# Side-chain replacements in a minibinder against a bacterial polyketide cyclase

The target is a bacterial polyketide cyclase.

Target sequence: MNSKTLTVSIKASPKKVFEFASKPENMPKWAQAFCKSIKMDGNAWRIETPMGPAKVRFVTDAKNGVLDHYVEVAPGVTVYVPMRVVANGKDSEVIFTLFQLPSMADDKFAEDIHMVEQDLSTLKKCCEG

Starting binder sequence: KKLKVSSMFLYGMHEIFKQQGKPKYTLEEIENMSDEELEELMKEYRKLAKEVEEREKREKENQ

A model of the two together, with the target as the first chain:
């Protein structure tokens, strides 16, 4: 499966970046390509997307900077979204990998890359400001 | 004006139509739809997705 790993350098501690990015309530503030709003609905997190509601499961690990999430993009159809925060001295690097899903066109994958670059830039601003 | 839709959600919609035996379009065809065409397909998708979820809930209750 084709993939692209994106990074952004953030002038804030890994702890600060992780604490902001690991809170589901903050997702609409930076992940604007995916999430207009988020609510806890029973025992699951539900996001509002342009396609309608979707479910998200967060898999986080503060010790190792893990910010993974699994997006149920349709009933029984789940996409893995790996994300990490690592230290760069006192500052942070955020690492985000996109996968080109089966049969996805190259130009559509390029558009997704651009949208995630914008979201990572927004995350940087949220953490540095 | 183009709707800003992540490919993961287009992929999910396509997979549901395929799984339910209703694959009217390839993923490439969906990716190239006008905003109006996509919005109409999304309405059909939302109805189908809700039906799938309701069916799965009933199946779990009968276990």
């Amino acid at each position: 499966m084709n993939s692209k790993t994106l990074t952004v350098s953030i002038k804030a501690s890994p702890k600060k970046v992780f604490e902001f990015a690991s809170k589901p309530e903050n997702m609409p503030k930076w992940a604007q390509a995916f999430c207009k709003s988020i609510k806890m609905d029973g025992n699951a997190w539900r996001i509002e997307t342009p396609m309608g509601p979707a479910k998200v499961r967060f898999v986080t690990d503060a010790k190792n900077g893990v910010l993974d999430h699994y997006v149920e993009v349709a009933p029984g159809v789940t996409v893995y979204v790996p994300m990490r925060v690592v230290a760069n001295g006192k500052d942070s690097e955020v690492i985000f990998t996109l996968f080109q899903l089966p049969s996805m066109a190259d130009d559509k994958f390029a558009e997704d890359i651009h949208m995630v670059e914008q979201d990572l830039s927004t995350l940087k601003k949220c953490c540095e400001g | 004006k183009k709707l800003k839709v992540s490919s993961m959600f287009l992929y999910g919609m396509h997979e549901i139509f395929k799984q339910q035996g209703k694959p009217k379009y390839t993923l490439e065809e969906i990716e190239n739809m006008s905003d109006e065409e996509l919005e109409e397909l999304m309405k059909e998708y939302r109805k189908l997705a809700k039906e799938v979820e309701e069916r799965e809930k009933r199946e779990k209750e009968n276990q």

All structures and binding effects described here are computed predictions, and none has been measured.

## Helix 1 and the segments flanking it

The first step, Met13Arg in helix 1 of the binder, is predicted to diminish binding relative to the starting design. Methionine here rests against target Met51. Arginine keeps that contact and adds hydrogen bonds to the backbone of target Met51, Gly52, Pro53 and Val73. Elsewhere, binder Ser6 gains a hydrogen bond to target Asp112, while binder Tyr11 leaves target Val77, Leu101 and Pro102 for Ser103 and Met104. The new bonds may not repay the cost of displacing this tyrosine and bringing a charge onto a largely nonpolar surface. The starting design remains the running best.

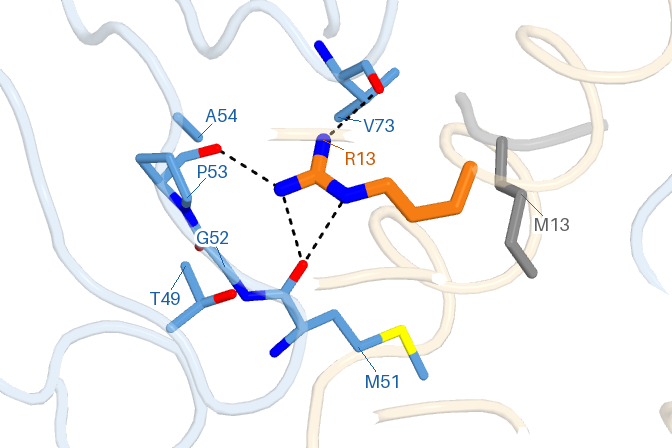
Met13Arg is shown near target Met51, Gly52, Pro53 and Val73, with the old side chain in gray, the new one in orange and target residues in blue. Dashes in these pictures mark polar contacts in a single prediction; a bond that most other predictions lack is treated as absent in the text.

Lys4Thr, in the binder's N-terminal loop, is predicted to be tolerated, with no clear gain or loss. Both side chains lie against target Met115, which suggests that this contact needs neither the length nor the charge of lysine. Other contacts shift without net effect: binder Gln19, for example, gains a hydrogen bond to the target backbone as binder Tyr45 loses one. Lys4 is retained.

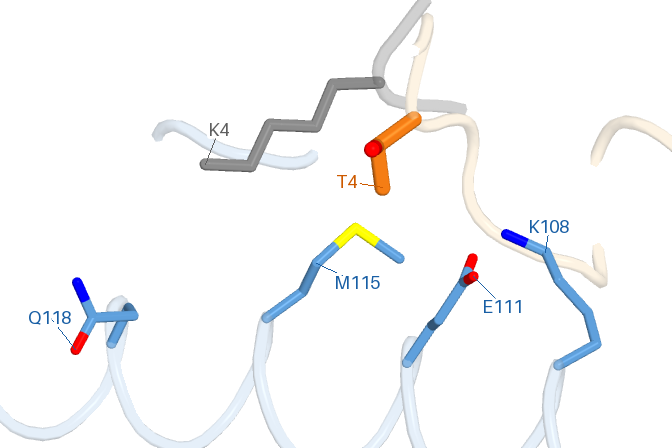
Lys4Thr is shown with target Lys108, Glu111, Met115 and Gln118.

For Gly12Tyr, in helix 1, the predicted effect is strongly negative. The glycine only grazes target Val73, Ala74 and Val77, and with tyrosine in its place the binder cannot be positioned reliably on the target. Sparse contacts around a glycine need not mean that there is a cavity to fill. The helix probably passes too close to the target here to admit an aromatic ring, and the replacement is dropped.

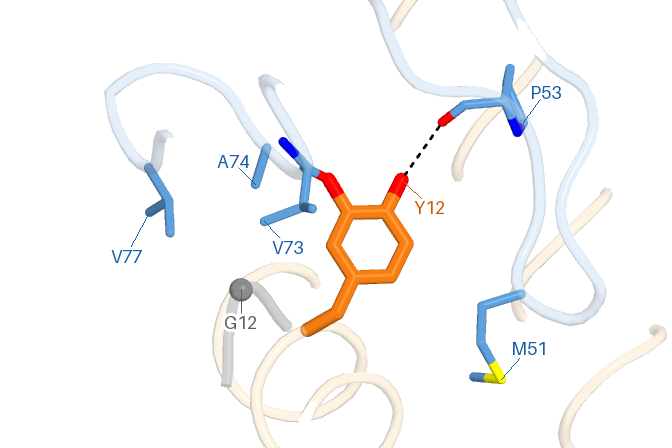
Gly12Tyr appears beside target Val73, Ala74 and Val77.

Glu28Lys, in helix 2, leaves predicted binding essentially unchanged. Neither residue makes a persistent contact with the target, so the charge reversal probably lies too far from the interface to matter. The starting design is still the running best.

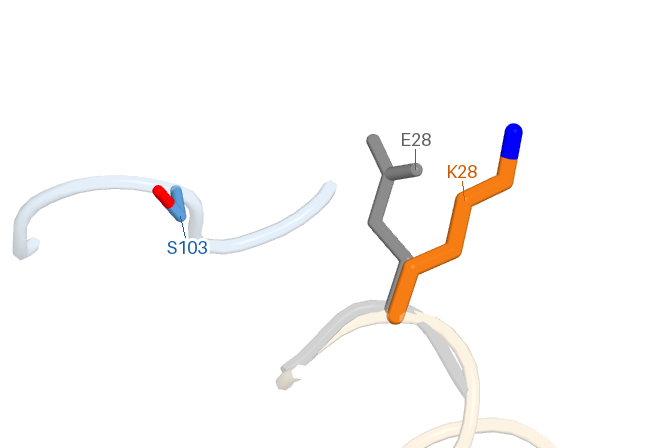
Glu28Lys is drawn with target Ser103.

Ser6Phe, in the loop just before helix 1, is predicted to boost binding. Serine makes only marginal contact with target Ala33, Asp112 and Met115. Phenylalanine settles against these residues and also reaches target Phe34 and Val116, although binder Met8 gives up its own contact with Phe34. The ring appears to fill a mostly hydrophobic recess that a small polar side chain leaves open, shielding that surface from water. This variant becomes the running best.

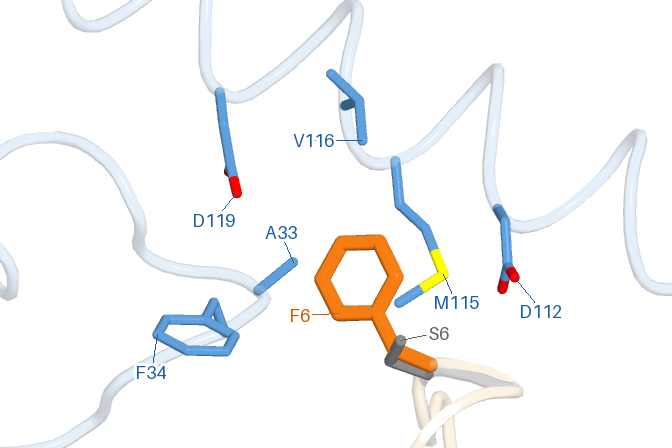
Ser6Phe is shown among target Ala33, Phe34, Asp112, Met115 and Val116.

## The rim around target Pro75

The next step, Glu56Arg in helix 3, is predicted to be advantageous. Glutamate merely brushes target Pro75, whereas arginine lies against that proline and forms a salt bridge with target Glu72. Binder Tyr45 loses its contact with target Met51 and its hydrogen bond to the backbone of target Val73. A long, positive side chain near an acidic target residue plausibly outweighs those losses. Arg56 joins Phe6 in the running best.

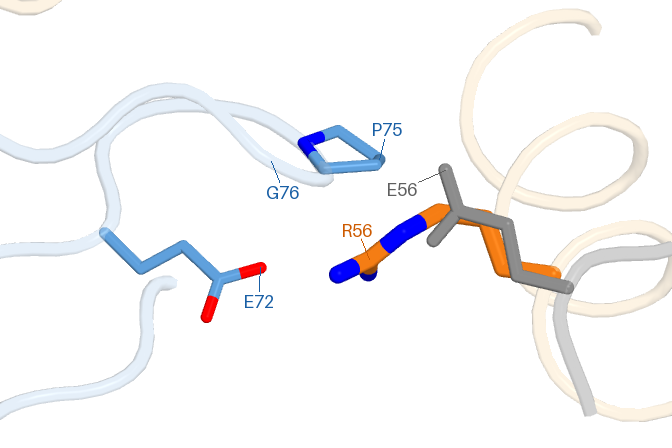
Glu56Arg is shown with target Glu72, Pro75 and Gly76.

With Gln19Arg, in helix 1, the predicted effect is neutral. Glutamine has only a glancing contact with target Val77, and arginine forms a hydrogen bond to the backbone of target Gly76. A bond at the rim must compete with water, which may be why it brings no clear benefit. The running best keeps Gln19.

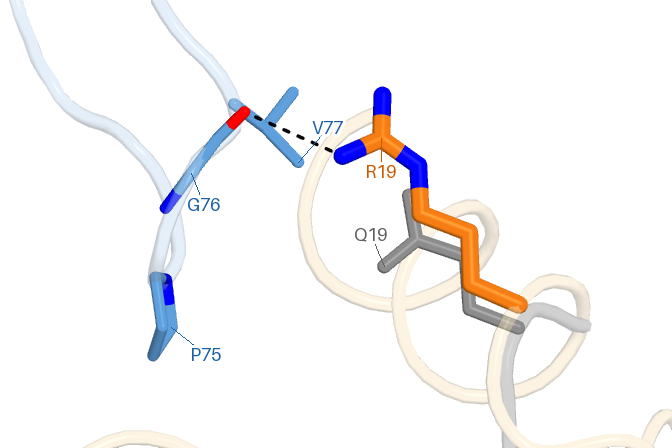
Gln19Arg appears alongside target Pro75, Gly76 and Val77.

## The binder's N-terminal loop

Lys4Gln makes no appreciable difference to predicted binding. Glutamine leans on target Met115 just as lysine and threonine do. Since charged and uncharged side chains of different lengths fare alike, this position seems undemanding, at least among polar residues. The replacement is not carried forward.

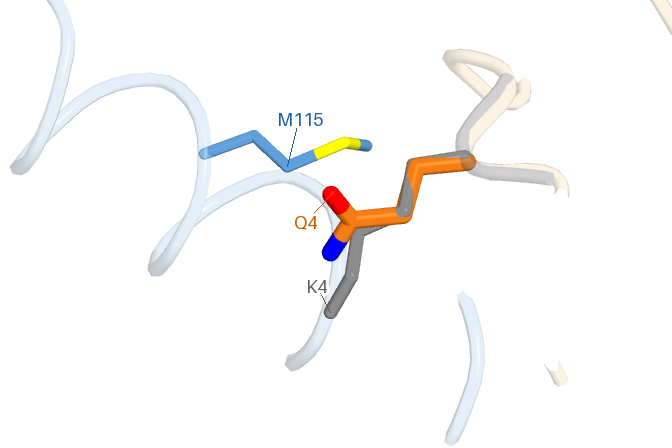
Lys4Gln is drawn next to target Met115.

Val5Lys is predicted to be severely damaging. In the running best, valine sits against target Pro50 and Met51, and its backbone forms a hydrogen bond with target Lys108. The lysine variant yields no dependable bound arrangement, so the cause can only be inferred from the valine's surroundings. Lysine would exchange a compact hydrophobic group for a flexible, charged one, and could be repelled by target Lys108. Val5 stays.

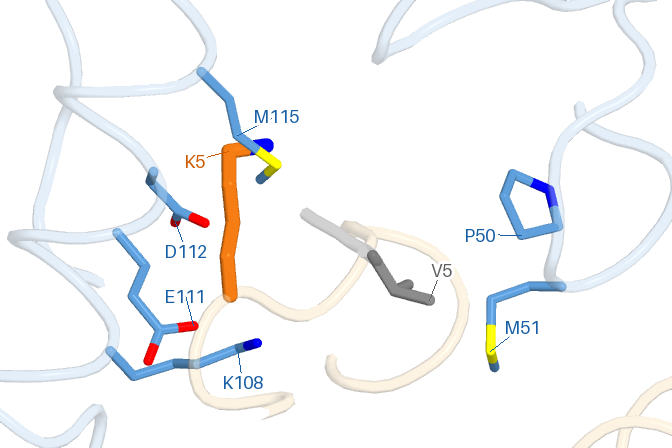
Val5Lys is laid onto the earlier design's pose, with target Pro50, Met51, Lys108 and Asp112 drawn.

## The target-facing sides of helices 1 and 2

Leu27Val, in helix 2, is predicted to be tolerated without improving binding. The shorter valine still reaches target Ser103, so either aliphatic side chain appears sufficient for this contact. Leu27 remains in the running best.

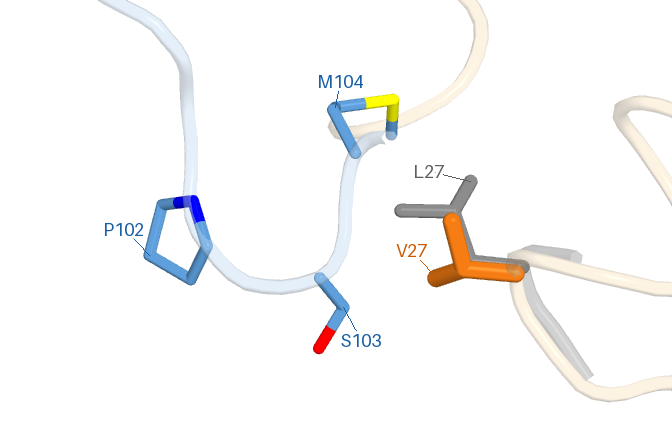
Leu27Val is shown with target Pro102, Ser103 and Met104.

Predicted binding also holds steady with Ser7Thr, at the start of helix 1. Like serine, threonine touches target Met104 and forms hydrogen bonds to target Asp112 through both its backbone and its side chain. The added methyl group finds no new partner, in keeping with the neutral result, and the replacement is not adopted.

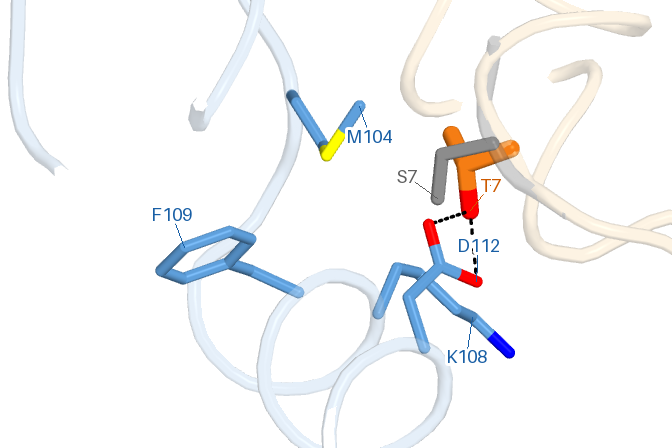
Ser7Thr appears with target Met104, Lys108, Phe109 and Asp112.

Met13Ile, further along helix 1, has a neutral predicted effect. Isoleucine scarcely reaches target Met51, but binder Leu38 now meets that residue. Binder Tyr45 recovers its hydrogen bond to the backbone of target Val73, while binder Ile16 parts from target Pro75. These shifts may offset one another. Taken with the arginine result, this suggests that nonpolar character matters more here than exact shape. Met13 is kept.

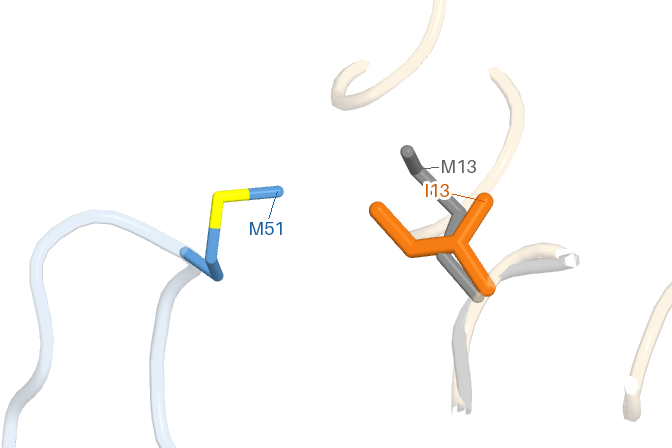
Met13Ile is drawn beside target Met51.

Ser7Gly is predicted to boost binding. Glycine gives up the serine's contact with target Met104 and its side-chain hydrogen bond to target Asp112, but keeps the backbone bond to that aspartate. Binder Glu31 now touches target Met104, and binder Tyr45 returns to target Met51. The contacts alone do not clearly explain the gain. Because serine and threonine fare alike, one possibility is that having no side chain lets the start of the helix seat more comfortably against the target. Gly7 enters the running best alongside Phe6 and Arg56.

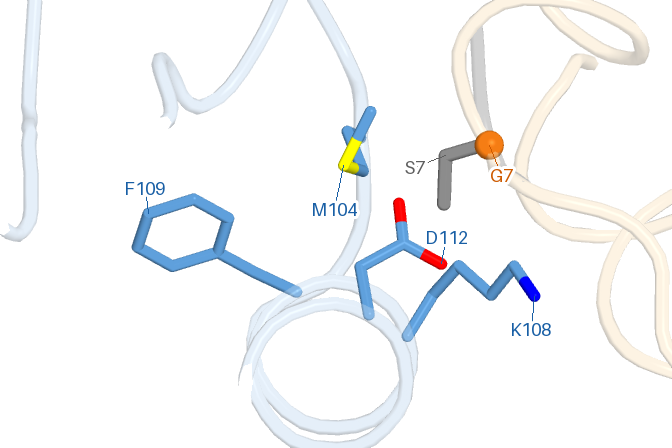
Ser7Gly is shown with target Met104, Lys108, Phe109 and Asp112.

Glu31Asp, in helix 2, is predicted to be tolerated, with binding about level. Glutamate lies against target Met104 and Lys108 and accepts a hydrogen bond from the backbone of target Ala105. The shorter aspartate keeps only the Lys108 contact and sits near the like charges of target Asp107 and Glu111. These changes look unfavorable, so the contacts do not account for the neutral outcome. The running best retains Glu31.

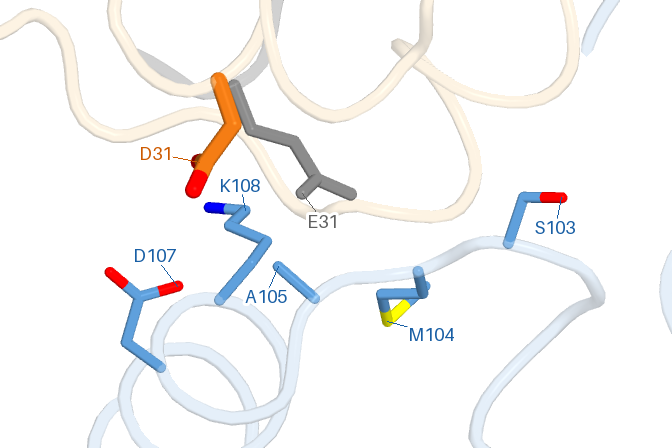
Glu31Asp appears near target Met104, Ala105, Asp107 and Lys108.

## The target-facing side of helix 3

Arg46Ile neither boosts nor diminishes predicted binding to any clear degree. Arginine donates a hydrogen bond to the backbone of target Pro50, whereas isoleucine has no lasting contact with the target. As at binder position 19, a bond from a flexible side chain to the target backbone seems to be worth little. Arg46 is left in place.

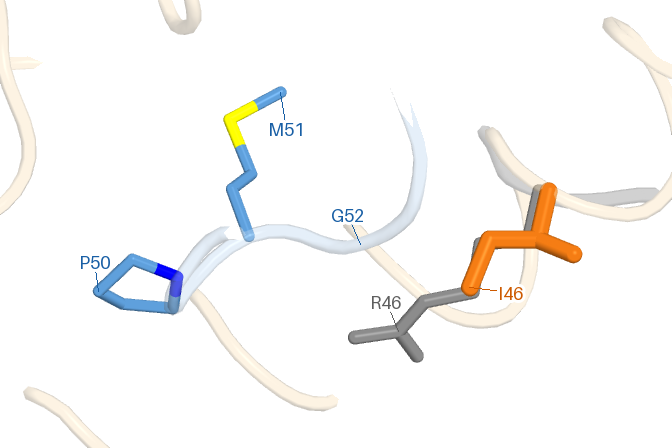
Arg46Ile is drawn with target Pro50, Met51 and Gly52.

Arg56Trp is predicted to diminish binding sharply. Tryptophan loses both the salt bridge to target Glu72 and the contact with target Pro75, and finds no stable partner of its own. The disturbance spreads: binder Val5, Phe9 and Ala49 lose contact with target Pro50, Val71 and Pro75, respectively. Binder Leu10 now meets target Met51, and binder Gln19 bonds to the backbone of target Pro75, apparently without compensating. Glutamate also lacks the salt bridge, so the size of this drop may reflect the wider rearrangement as well as the lost charge pair. Arg56 is retained.

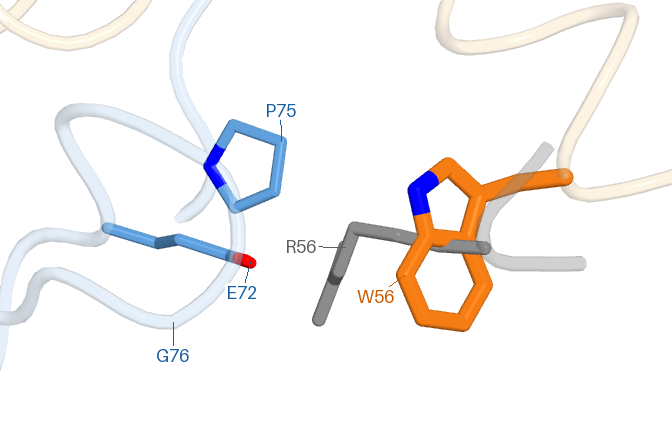
Arg56Trp is shown with target Glu72, Pro75 and Gly76.

## The interface as a whole

The best design overall carries Ser6Phe + Ser7Gly + Glu56Arg. It is predicted to bind far better than the starting design, and its interface is modelled with confidence.

Final binder sequence: KKLKVFGMFLYGMHEIFKQQGKPKYTLEEIENMSDEELEELMKEYRKLAKEVEERRKREKENQ

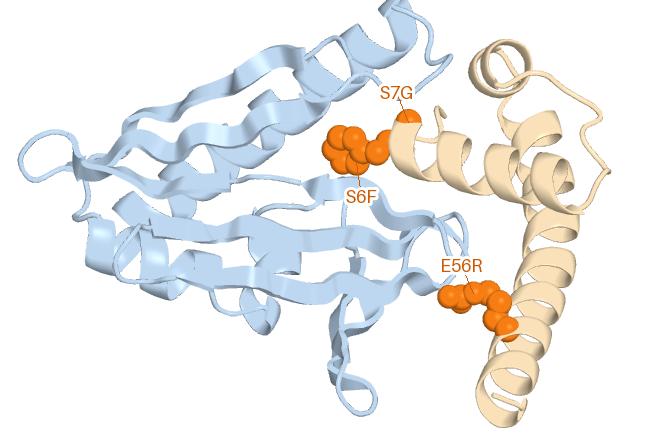
The whole final complex is shown with the target in pale blue, the binder in pale orange and the side chains that differ from the start as orange spheres.

The predictions favor a hydrophobic center built from the binder's N-terminal loop and helix 1. Binder position 5 suits a compact nonpolar residue against target Pro50 and Met51, and position 6 suits an aromatic ring beside target Ala33, Phe34, Met115 and Val116. Binder Met8, Phe9, Tyr11 and Ile16 extend this surface across the target strands that carry Val71, Val73, Ala74, Val77 and Val79, though no step tests them directly.

Within helix 1, glycine is preferred to serine or threonine at position 7, where the backbone alone maintains a hydrogen bond to target Asp112. It is also strongly preferred to tyrosine at position 12, while position 13 accepts either methionine or isoleucine. At the rim, the predictions favor arginine at binder position 56, where it can pair with target Glu72 while lying against target Pro75.

The replacements tried at binder positions 4, 19, 27, 28, 31 and 46 matter little, and extra side-chain hydrogen bonds to the target backbone are no dependable route to stronger predicted binding. The choices to avoid, according to the predictions, are a positive charge at binder positions 5 and 13 next to target Met51, a bulky side chain at position 12, and an acidic or large aromatic residue in place of Arg56.